An arginine on a short strand of UreE, a urease accessory protein from Gammaproteobacteria, marks the site explored here. Nearby lie a phenylalanine, a loop carrying another arginine, and a stretch of helix. The binder is a 117-residue nanobody, numbered sequentially along its chain rather than by an antibody scheme.

Target: MIKFTHLVHHHHDEHHHNEEHAHNATELTICLTMQERTKSRLKVMLSDGSEAGLFLPRGTVLKEHDIVESDDGVQAMITAAEETVSTVYSDDLLLLAKACYHLGNRHVPLQVEAGWCRYLHDHVLDDMVQRLGLNVKVEQAKYQPEPGAYGGSSAGSHDGHHH

Starting nanobody: QVQLVESGGGLVQSGDSLRLSCTASGRDFSEMDPGWYRQAPGKRRELVADINSEGLTDYADSVKGRFTISRDNTKDTVYLQMNSLKPEDTAVYYCNAYNDWYRLDYWGKGTQVTVSS

A model of the two together, with the target as the first chain:
Amino acid sequence: MIKFTHLVHHHHDEHHHNEEHAHNATELTICLTMQERTKSRLKVMLSDGSEAGLFLPRGTVLKEHDIVESDDGVQAMITAAEETVSTVYSDDLLLLAKACYHLGNRHVPLQVEAGWCRYLHDHVLDDMVQRLGLNVKVEQAKYQPEPGAYGGSSAGSHDGHHH
Amino acid sequence: QVQLVESGGGLVQSGDSLRLSCTASGRDFSEMDPGWYRQAPGKRRELVADINSEGLTDYADSVKGRFTISRDNTKDTVYLQMNSLKPEDTAVYYCNAYNDWYRLDYWGKGTQVTVSS
Repeated sequence: MIKFTHLVHHHHDEHHHNEEHAHNATELTICLTMQERTKSRLKVMLSDGSEAGLFLPRGTVLKEHDIVESDDGVQAMITAAEETVSTVYSDDLLLLAKACYHLGNRHVPLQVEAGWCRYLHDHVLDDMVQRLGLNVKVEQAKYQPEPGAYGGSSAGSHDGHHH
Repeated sequence: QVQLVESGGGLVQSGDSLRLSCTASGRDFSEMDPGWYRQAPGKRRELVADINSEGLTDYADSVKGRFTISRDNTKDTVYLQMNSLKPEDTAVYYCNAYNDWYRLDYWGKGTQVTVSS
């Protein structure tokens, strides 16, 4: 089982002298949900059907197109899995802002974009949003909530912190 | 809120075995990634072993083949079986539990393990 231990730090470099290495990185992928992209220890399936493991430093959050690498130099690119989400499109910017406020007040991890927002599908949340006068589309889509919605600010590095 | 209580430390001779236990109180232990860290005098705290919610394990190179981490979610407990103990294993051993989504961790107060030559 391949063990991916670190991210490859990507800079704007076409200065790679090993085209085979770069080609290998683009051939293997790991498709992960948003929650899976937050995990530092996870058994995963590579695009070739083989099993591998993530053994990343704690606190690592993977982004789509990040490259993970094993100690042996095997690389894989992260892709975002489609998940069952609720997407709210609205030209009424005030109403959309109100929906985002109420979802945020319930601590819902929320993706916020110009003219729409998205959260993991939940009947109770969908009902709330519909009562505000908005339409909710349940669909399969990639999901990337606002960074502060997961991982929180500084979890504390010592004893005695309290929720 | 999670509280962690370690037990099983003590004084043993080189070559002996010892089993540490860490019991969690609170909620969501089965969804956390518990682990064991150790700190020898004058040194920084270092990872010994961890185990994720599905049983995937990782070990420090210095303990591979000698130490085994395991968990029992029905008892909210994580164990460290330490075989073939060496004086270099002497340290305070701390239980830790980590939630990846919230990036929050909890620490026990530690248990002393002393290995005499």

All structures and binding effects here are computed, and only experiments could confirm them.

In the starting model, the nanobody's CDR2 loop meets the strand arginine, target R41, while CDR3 runs from target R58 toward the helix holding Q35 and T38. Each variant is compared with its parent, the best design so far.

## Glutamine at 100

The first mutation is D to Q at position 100, in CDR3. The aspartate rests against target T38 and K39 and hydrogen bonds to S40, including its backbone. With this change, the complex is predicted to form far less readily. No reliable pose emerges, so new contacts cannot be read. Glutamine is one carbon longer, and that reach may fit poorly so near the target's backbone.

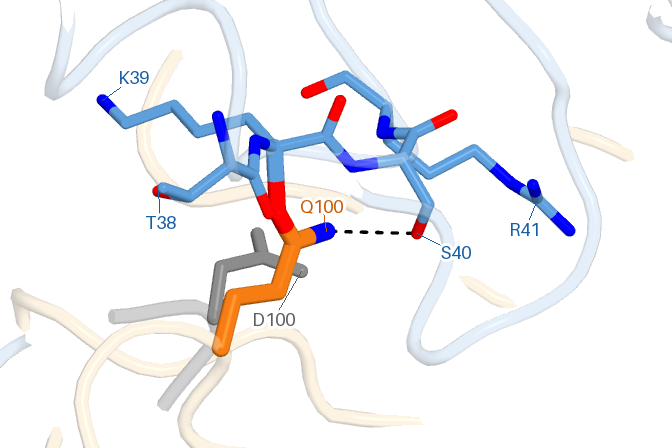
D to Q at position 100 beside target T38, K39 and S40, with the old side chain gray, the new one orange and the target's residues blue. Each close-up shows one of several predicted models, with close polar atoms joined by dashes; a bond that most other predictions lack is treated as absent in the text.

## Glutamate at 100

D to E at position 100 lengthens the same residue beside target T38, K39 and S40 while keeping its charge. This binder is expected to stick less well than the parent. E100 still hydrogen bonds to S40 and touches K39, but no longer leans on T38. Both longer side chains fare worse, which suggests the space suits a short one.

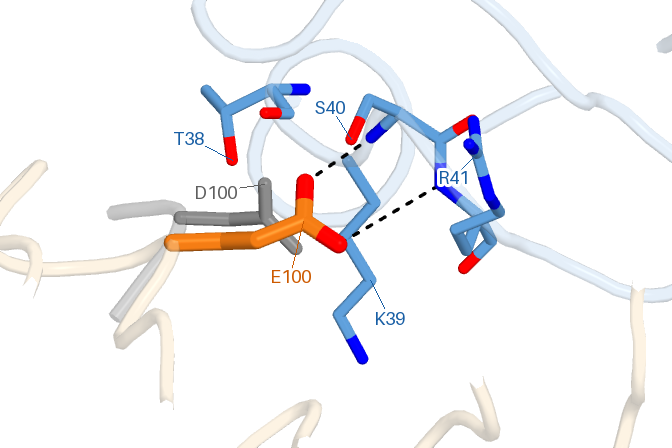
D to E at position 100, with target T38, K39, S40 and R41.

## Tyrosine at 56

Next comes L to Y at position 56, in CDR2, where the leucine nestles against target R41, L42, K43 and F55. The mutation renders the binder far less potent in the prediction, and the model cannot place it with confidence. A broad, rigid ring probably cannot fit where the leucine does.

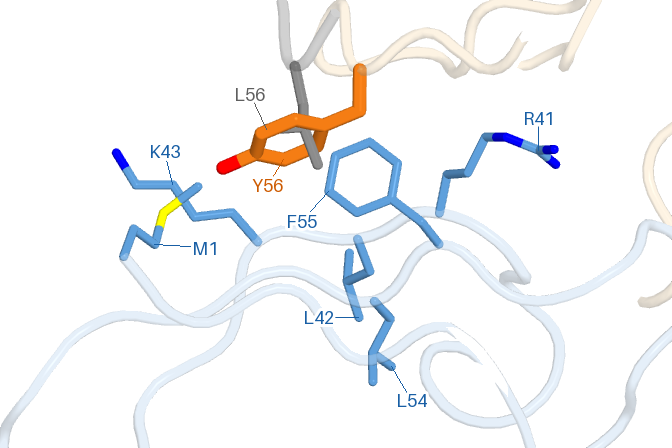
L to Y at position 56, with target R41, L42, K43 and F55.

## Glycine at 103

R to G at position 103 removes a CDR3 side chain. The arginine lies against target G59 and hydrogen bonds to its backbone. The computed verdict is essentially no change in binding, so the parent stays. G103 only grazes target G151 and S153, implying that the arginine's contacts add little overall.

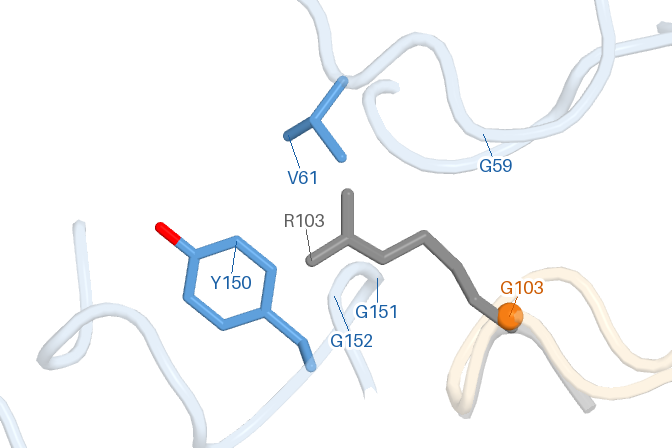
R to G at position 103, with target G59, V61, Y150 and G151.

## Lysine at 103

R to K at position 103 keeps the positive charge but replaces the group that bonds to target G59. This variant roughly ties with the parent on predicted affinity and is not kept. K103 still touches G59, while its hydrogen bond goes to the backbone of target T38. The position seems to need no particular partner.

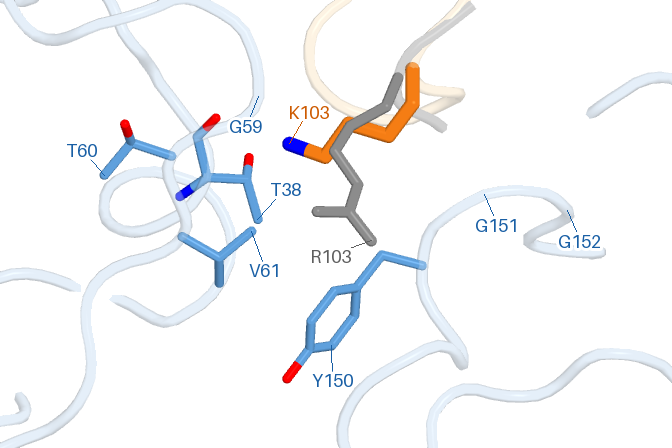
R to K at position 103, with target T38, G59, T60 and V61.

## Isoleucine at 56

L to I at position 56 puts an isomer in place of the leucine touching target R41, L42, K43 and F55. It produces a large loss in modelled binding, with no trustworthy pose. Isoleucine is about as large and greasy as leucine but branches closer to the backbone. Together with tyrosine, this suggests that the patch selects for shape.

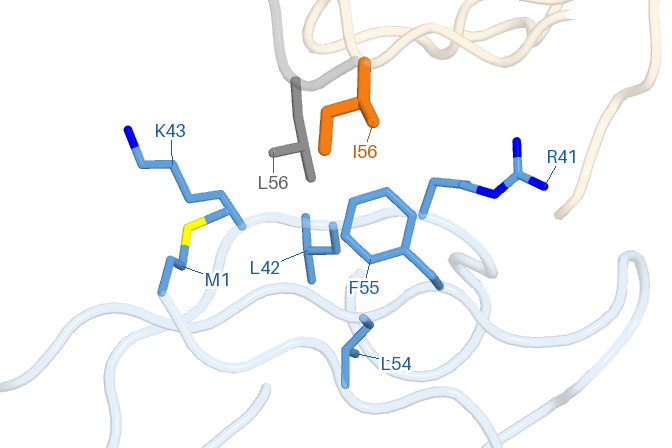
L to I at position 56, with target R41, L42, K43 and F55.

## Tyrosine at 58

The mutation here is D to Y at position 58, in CDR2. The aspartate forms salt bridges with target K3 and R41 and touches F55. After the swap, the complex is predicted to form more readily, and this variant becomes the parent.

Y58 gives up the salt bridges and lies against R41 and F55. An aromatic ring can pair well with both an arginine and another ring. That packing is plausibly worth more than surface salt bridges, which must compete with water.

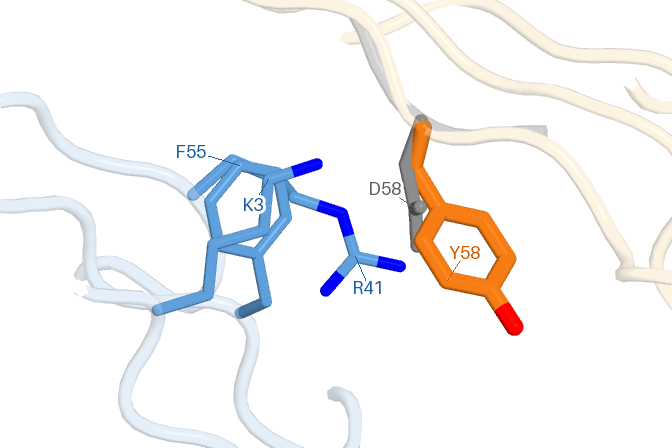
D to Y at position 58, with target K3, R41 and F55.

## Glycine at 50

D to G at position 50 removes a CDR2 aspartate that sits against target R41 and forms a salt bridge with it. The resulting binder is expected to stick far more weakly than the parent, and no dependable pose is found. Losing the countercharge to R41 is a likely cause, though glycine also leaves a gap.

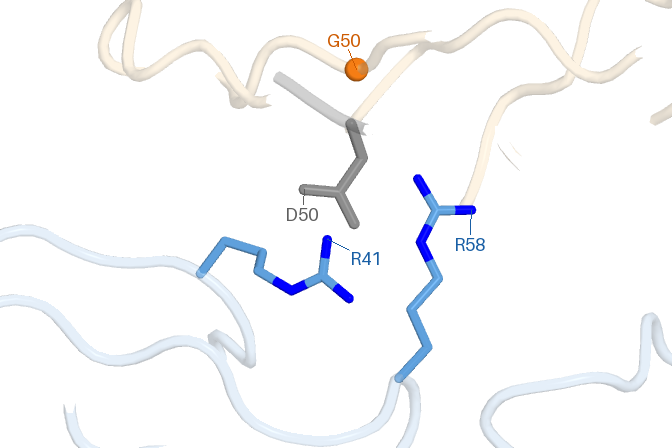
D to G at position 50, with target R41 and R58.

## Serine at 50

D to S at position 50 replaces the same partner of target R41 with a small hydroxyl side chain. This renders the binder much less potent by prediction, again without a convincing pose. Serine can hydrogen bond, but it is short and neutral, and apparently cannot substitute for the salt bridge.

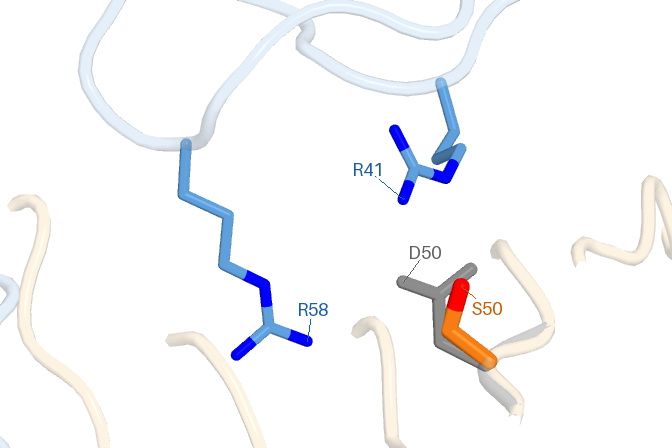
D to S at position 50, with the variant laid onto the earlier design's pose beside target R41 and R58.

## Asparagine at 100

D to N at position 100 keeps the length and drops the charge of the residue that touches target T38 and K39 and hydrogen bonds to S40. The computed result is a gain in binding, and N100 joins Y58 in the parent.

The asparagine retains the contact with K39 and the bond to the S40 backbone. It gains no new partner, so contacts alone do not explain the improvement. A neutral amide may cost less to pull out of water, while remaining short enough to fit where glutamine seemingly does not.

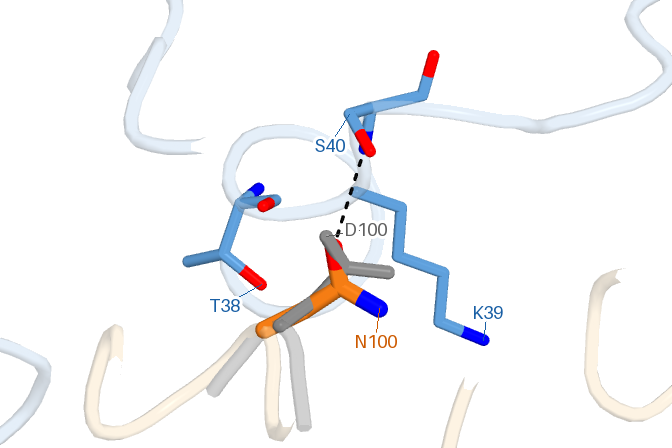
D to N at position 100, with target T38, K39 and S40.

## Valine at 103

R to V at position 103 brings in a small hydrophobic side chain. In the current parent, the arginine touches target G59, V61 and G151. The variant comes out about level on predicted affinity and is set aside. V103 meets target Y150, while the binder's N100 trades K39 and S40 for backbone hydrogen bonds to target T38 and T60. This part of CDR3 appears to have several comparable arrangements.

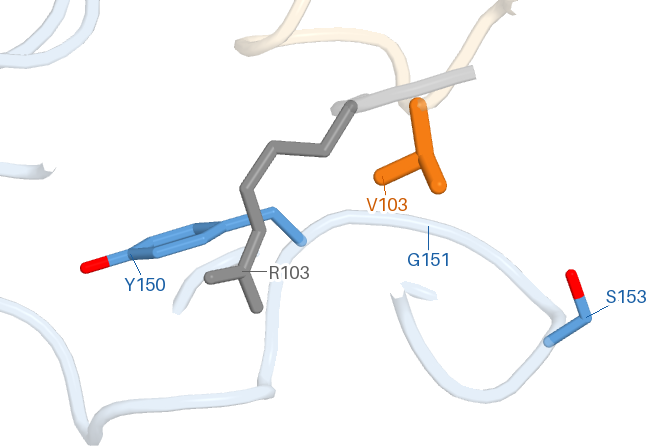
R to V at position 103, with the old binder laid onto the new pose near target Y150, G151 and S153.

## Asparagine at 50

D to N at position 50 neutralizes the aspartate paired with target R41 while nearly preserving its shape. It produces a steep drop in predicted binding, and the pose becomes uncertain. With size largely ruled out, the negative charge is the likeliest thing that glycine, serine and asparagine all fail to supply. The same swap that helps at position 100 is costly here.

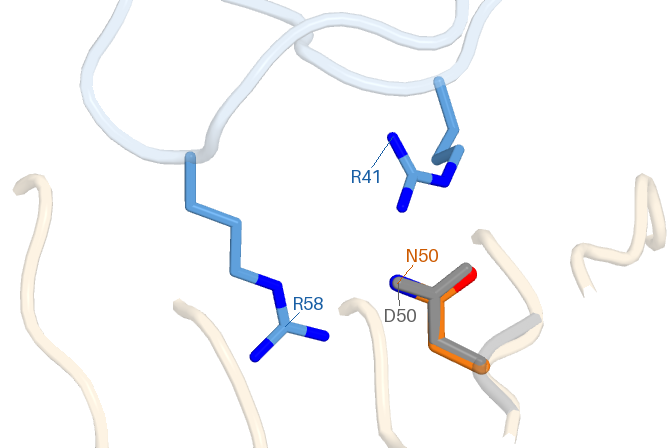
D to N at position 50, with the variant laid onto the earlier design's pose beside target R41 and R58.

## Leucine at 33

D to L at position 33 changes CDR1, where the parent's aspartate only brushes target S40, R41 and R58. With leucine, the complex is expected to form more readily, and the mutation is carried forward.

L33 settles against R41 and the pose shifts. The binder's E54 now touches target K43 and hydrogen bonds to its backbone. Binder N100 leaves K39 and S40 for the T38 backbone, and binder R103 lets go of G59. Replacing an underused charge with nonpolar packing probably helps, though the gain may belong to the whole rearrangement.

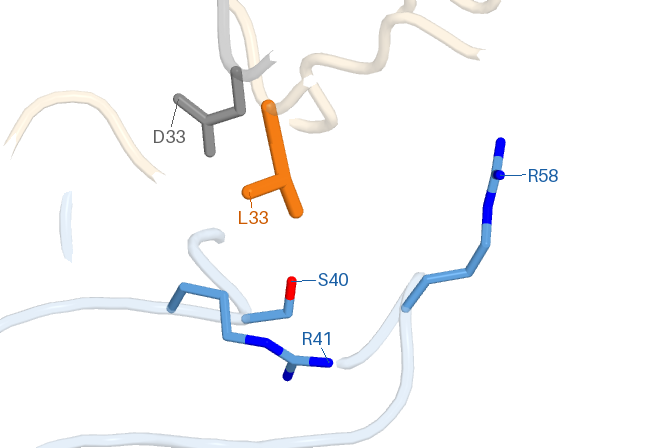
D to L at position 33, with target S40, R41 and R58.

## Phenylalanine at 104

L to F at position 104 enlarges a CDR3 residue that has no consistent contact with the target. Modelled binding is about unchanged, and the parent stands. F104 makes no lasting contact either, so the added surface presumably has nothing to work on.

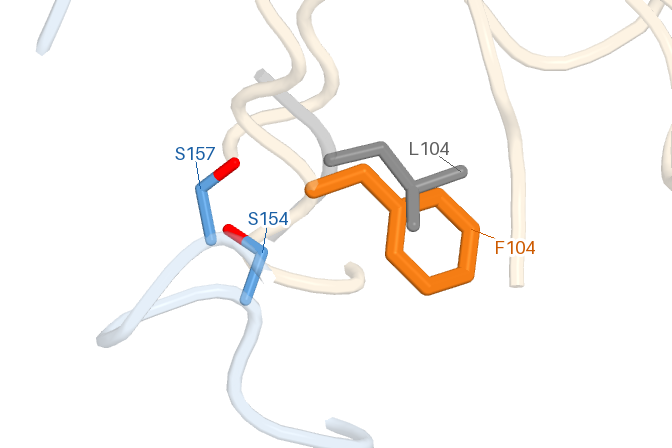
L to F at position 104, with target S154 and S157.

## Arginine at 101

W to R at position 101 replaces the CDR3 tryptophan lying against target M34, Q35, T38 and P109. The variant loses heavily to the parent on predicted affinity. R101 merely skims target Y150 and the pose moves. Binder N100 regains K39, but binder E54 loses K43 and binder Y98 loses its bond to G59. A flexible, charged side chain seems a poor replacement for a broad ring on this patch.

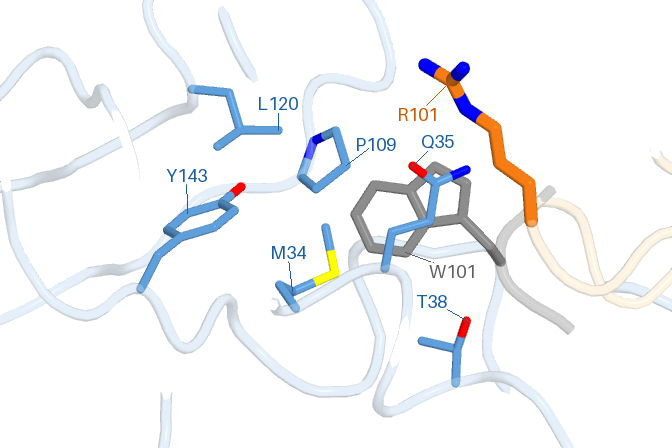
W to R at position 101, with target M34, Q35, T38 and P109.

## Glutamine at 101

W to Q at position 101 puts a neutral polar residue in place of the ring on target M34, Q35, T38 and P109. This produces a large computed loss in binding. Q101 finds no stable partner, and the pose shifts. Binder Y37 and D50 make new contacts with target R58, but binder E54 and N100 lose their hold on K43 and the T38 backbone. Since both charged and neutral replacements suffer, the missing aromatic surface is the likely cause.

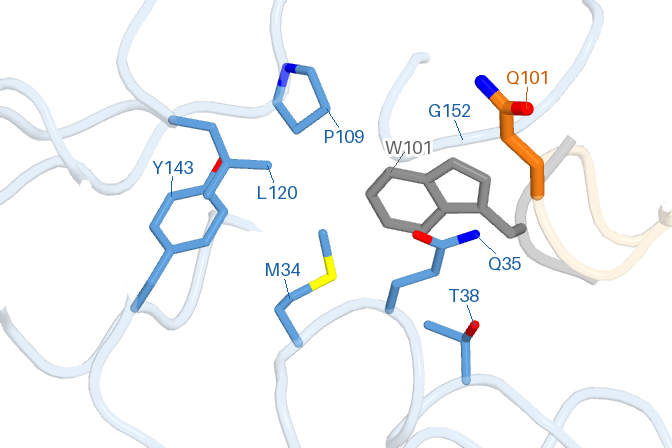
W to Q at position 101, with target M34, Q35, T38 and P109.

## What the target wants

The best design carries D to L at position 33, D to Y at position 58 and D to N at position 100. It is predicted to bind far better than the starting nanobody, with a confidently modelled interface.

Final nanobody: QVQLVESGGGLVQSGDSLRLSCTASGRDFSEMLPGWYRQAPGKRRELVADINSEGLTYYADSVKGRFTISRDNTKDTVYLQMNSLKPEDTAVYYCNAYNNWYRLDYWGKGTQVTVSS

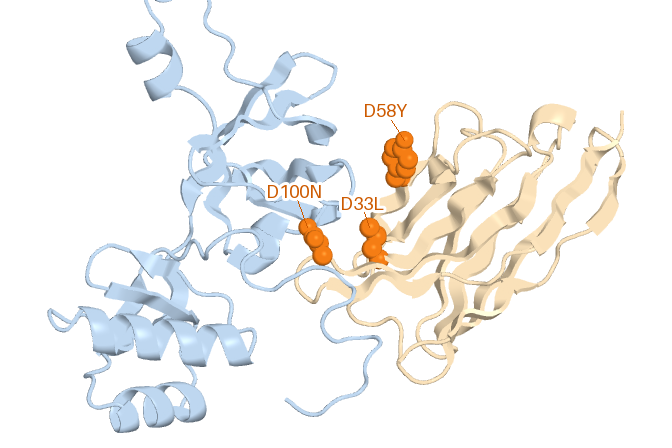
The final complex, with the target pale blue, the binder pale orange and the side chains that differ from the start as orange spheres.

The predictions favor a binder that gives target R41 a negative partner at position 50 and surrounds it with packing from L33 and Y58. They favor leucine at 56 against target L42, K43 and F55, and tryptophan at 101 against the helix and P109. Position 100 prefers a short, neutral amide that can bond to the target's backbone. Target R58 is held by the binder's Y37, N96, Y98 and D105, though these, like binder N52 and E54 along the strand, were never varied.

Positions 103 and 104 tolerate the changes tried but gain nothing from them. The models argue against removing the charge at 50, reshaping 56, lengthening 100 or trading the ring at 101 for a polar side chain. They also caution against matching every positive charge on this site with an acid, since each retained mutation replaces an aspartate.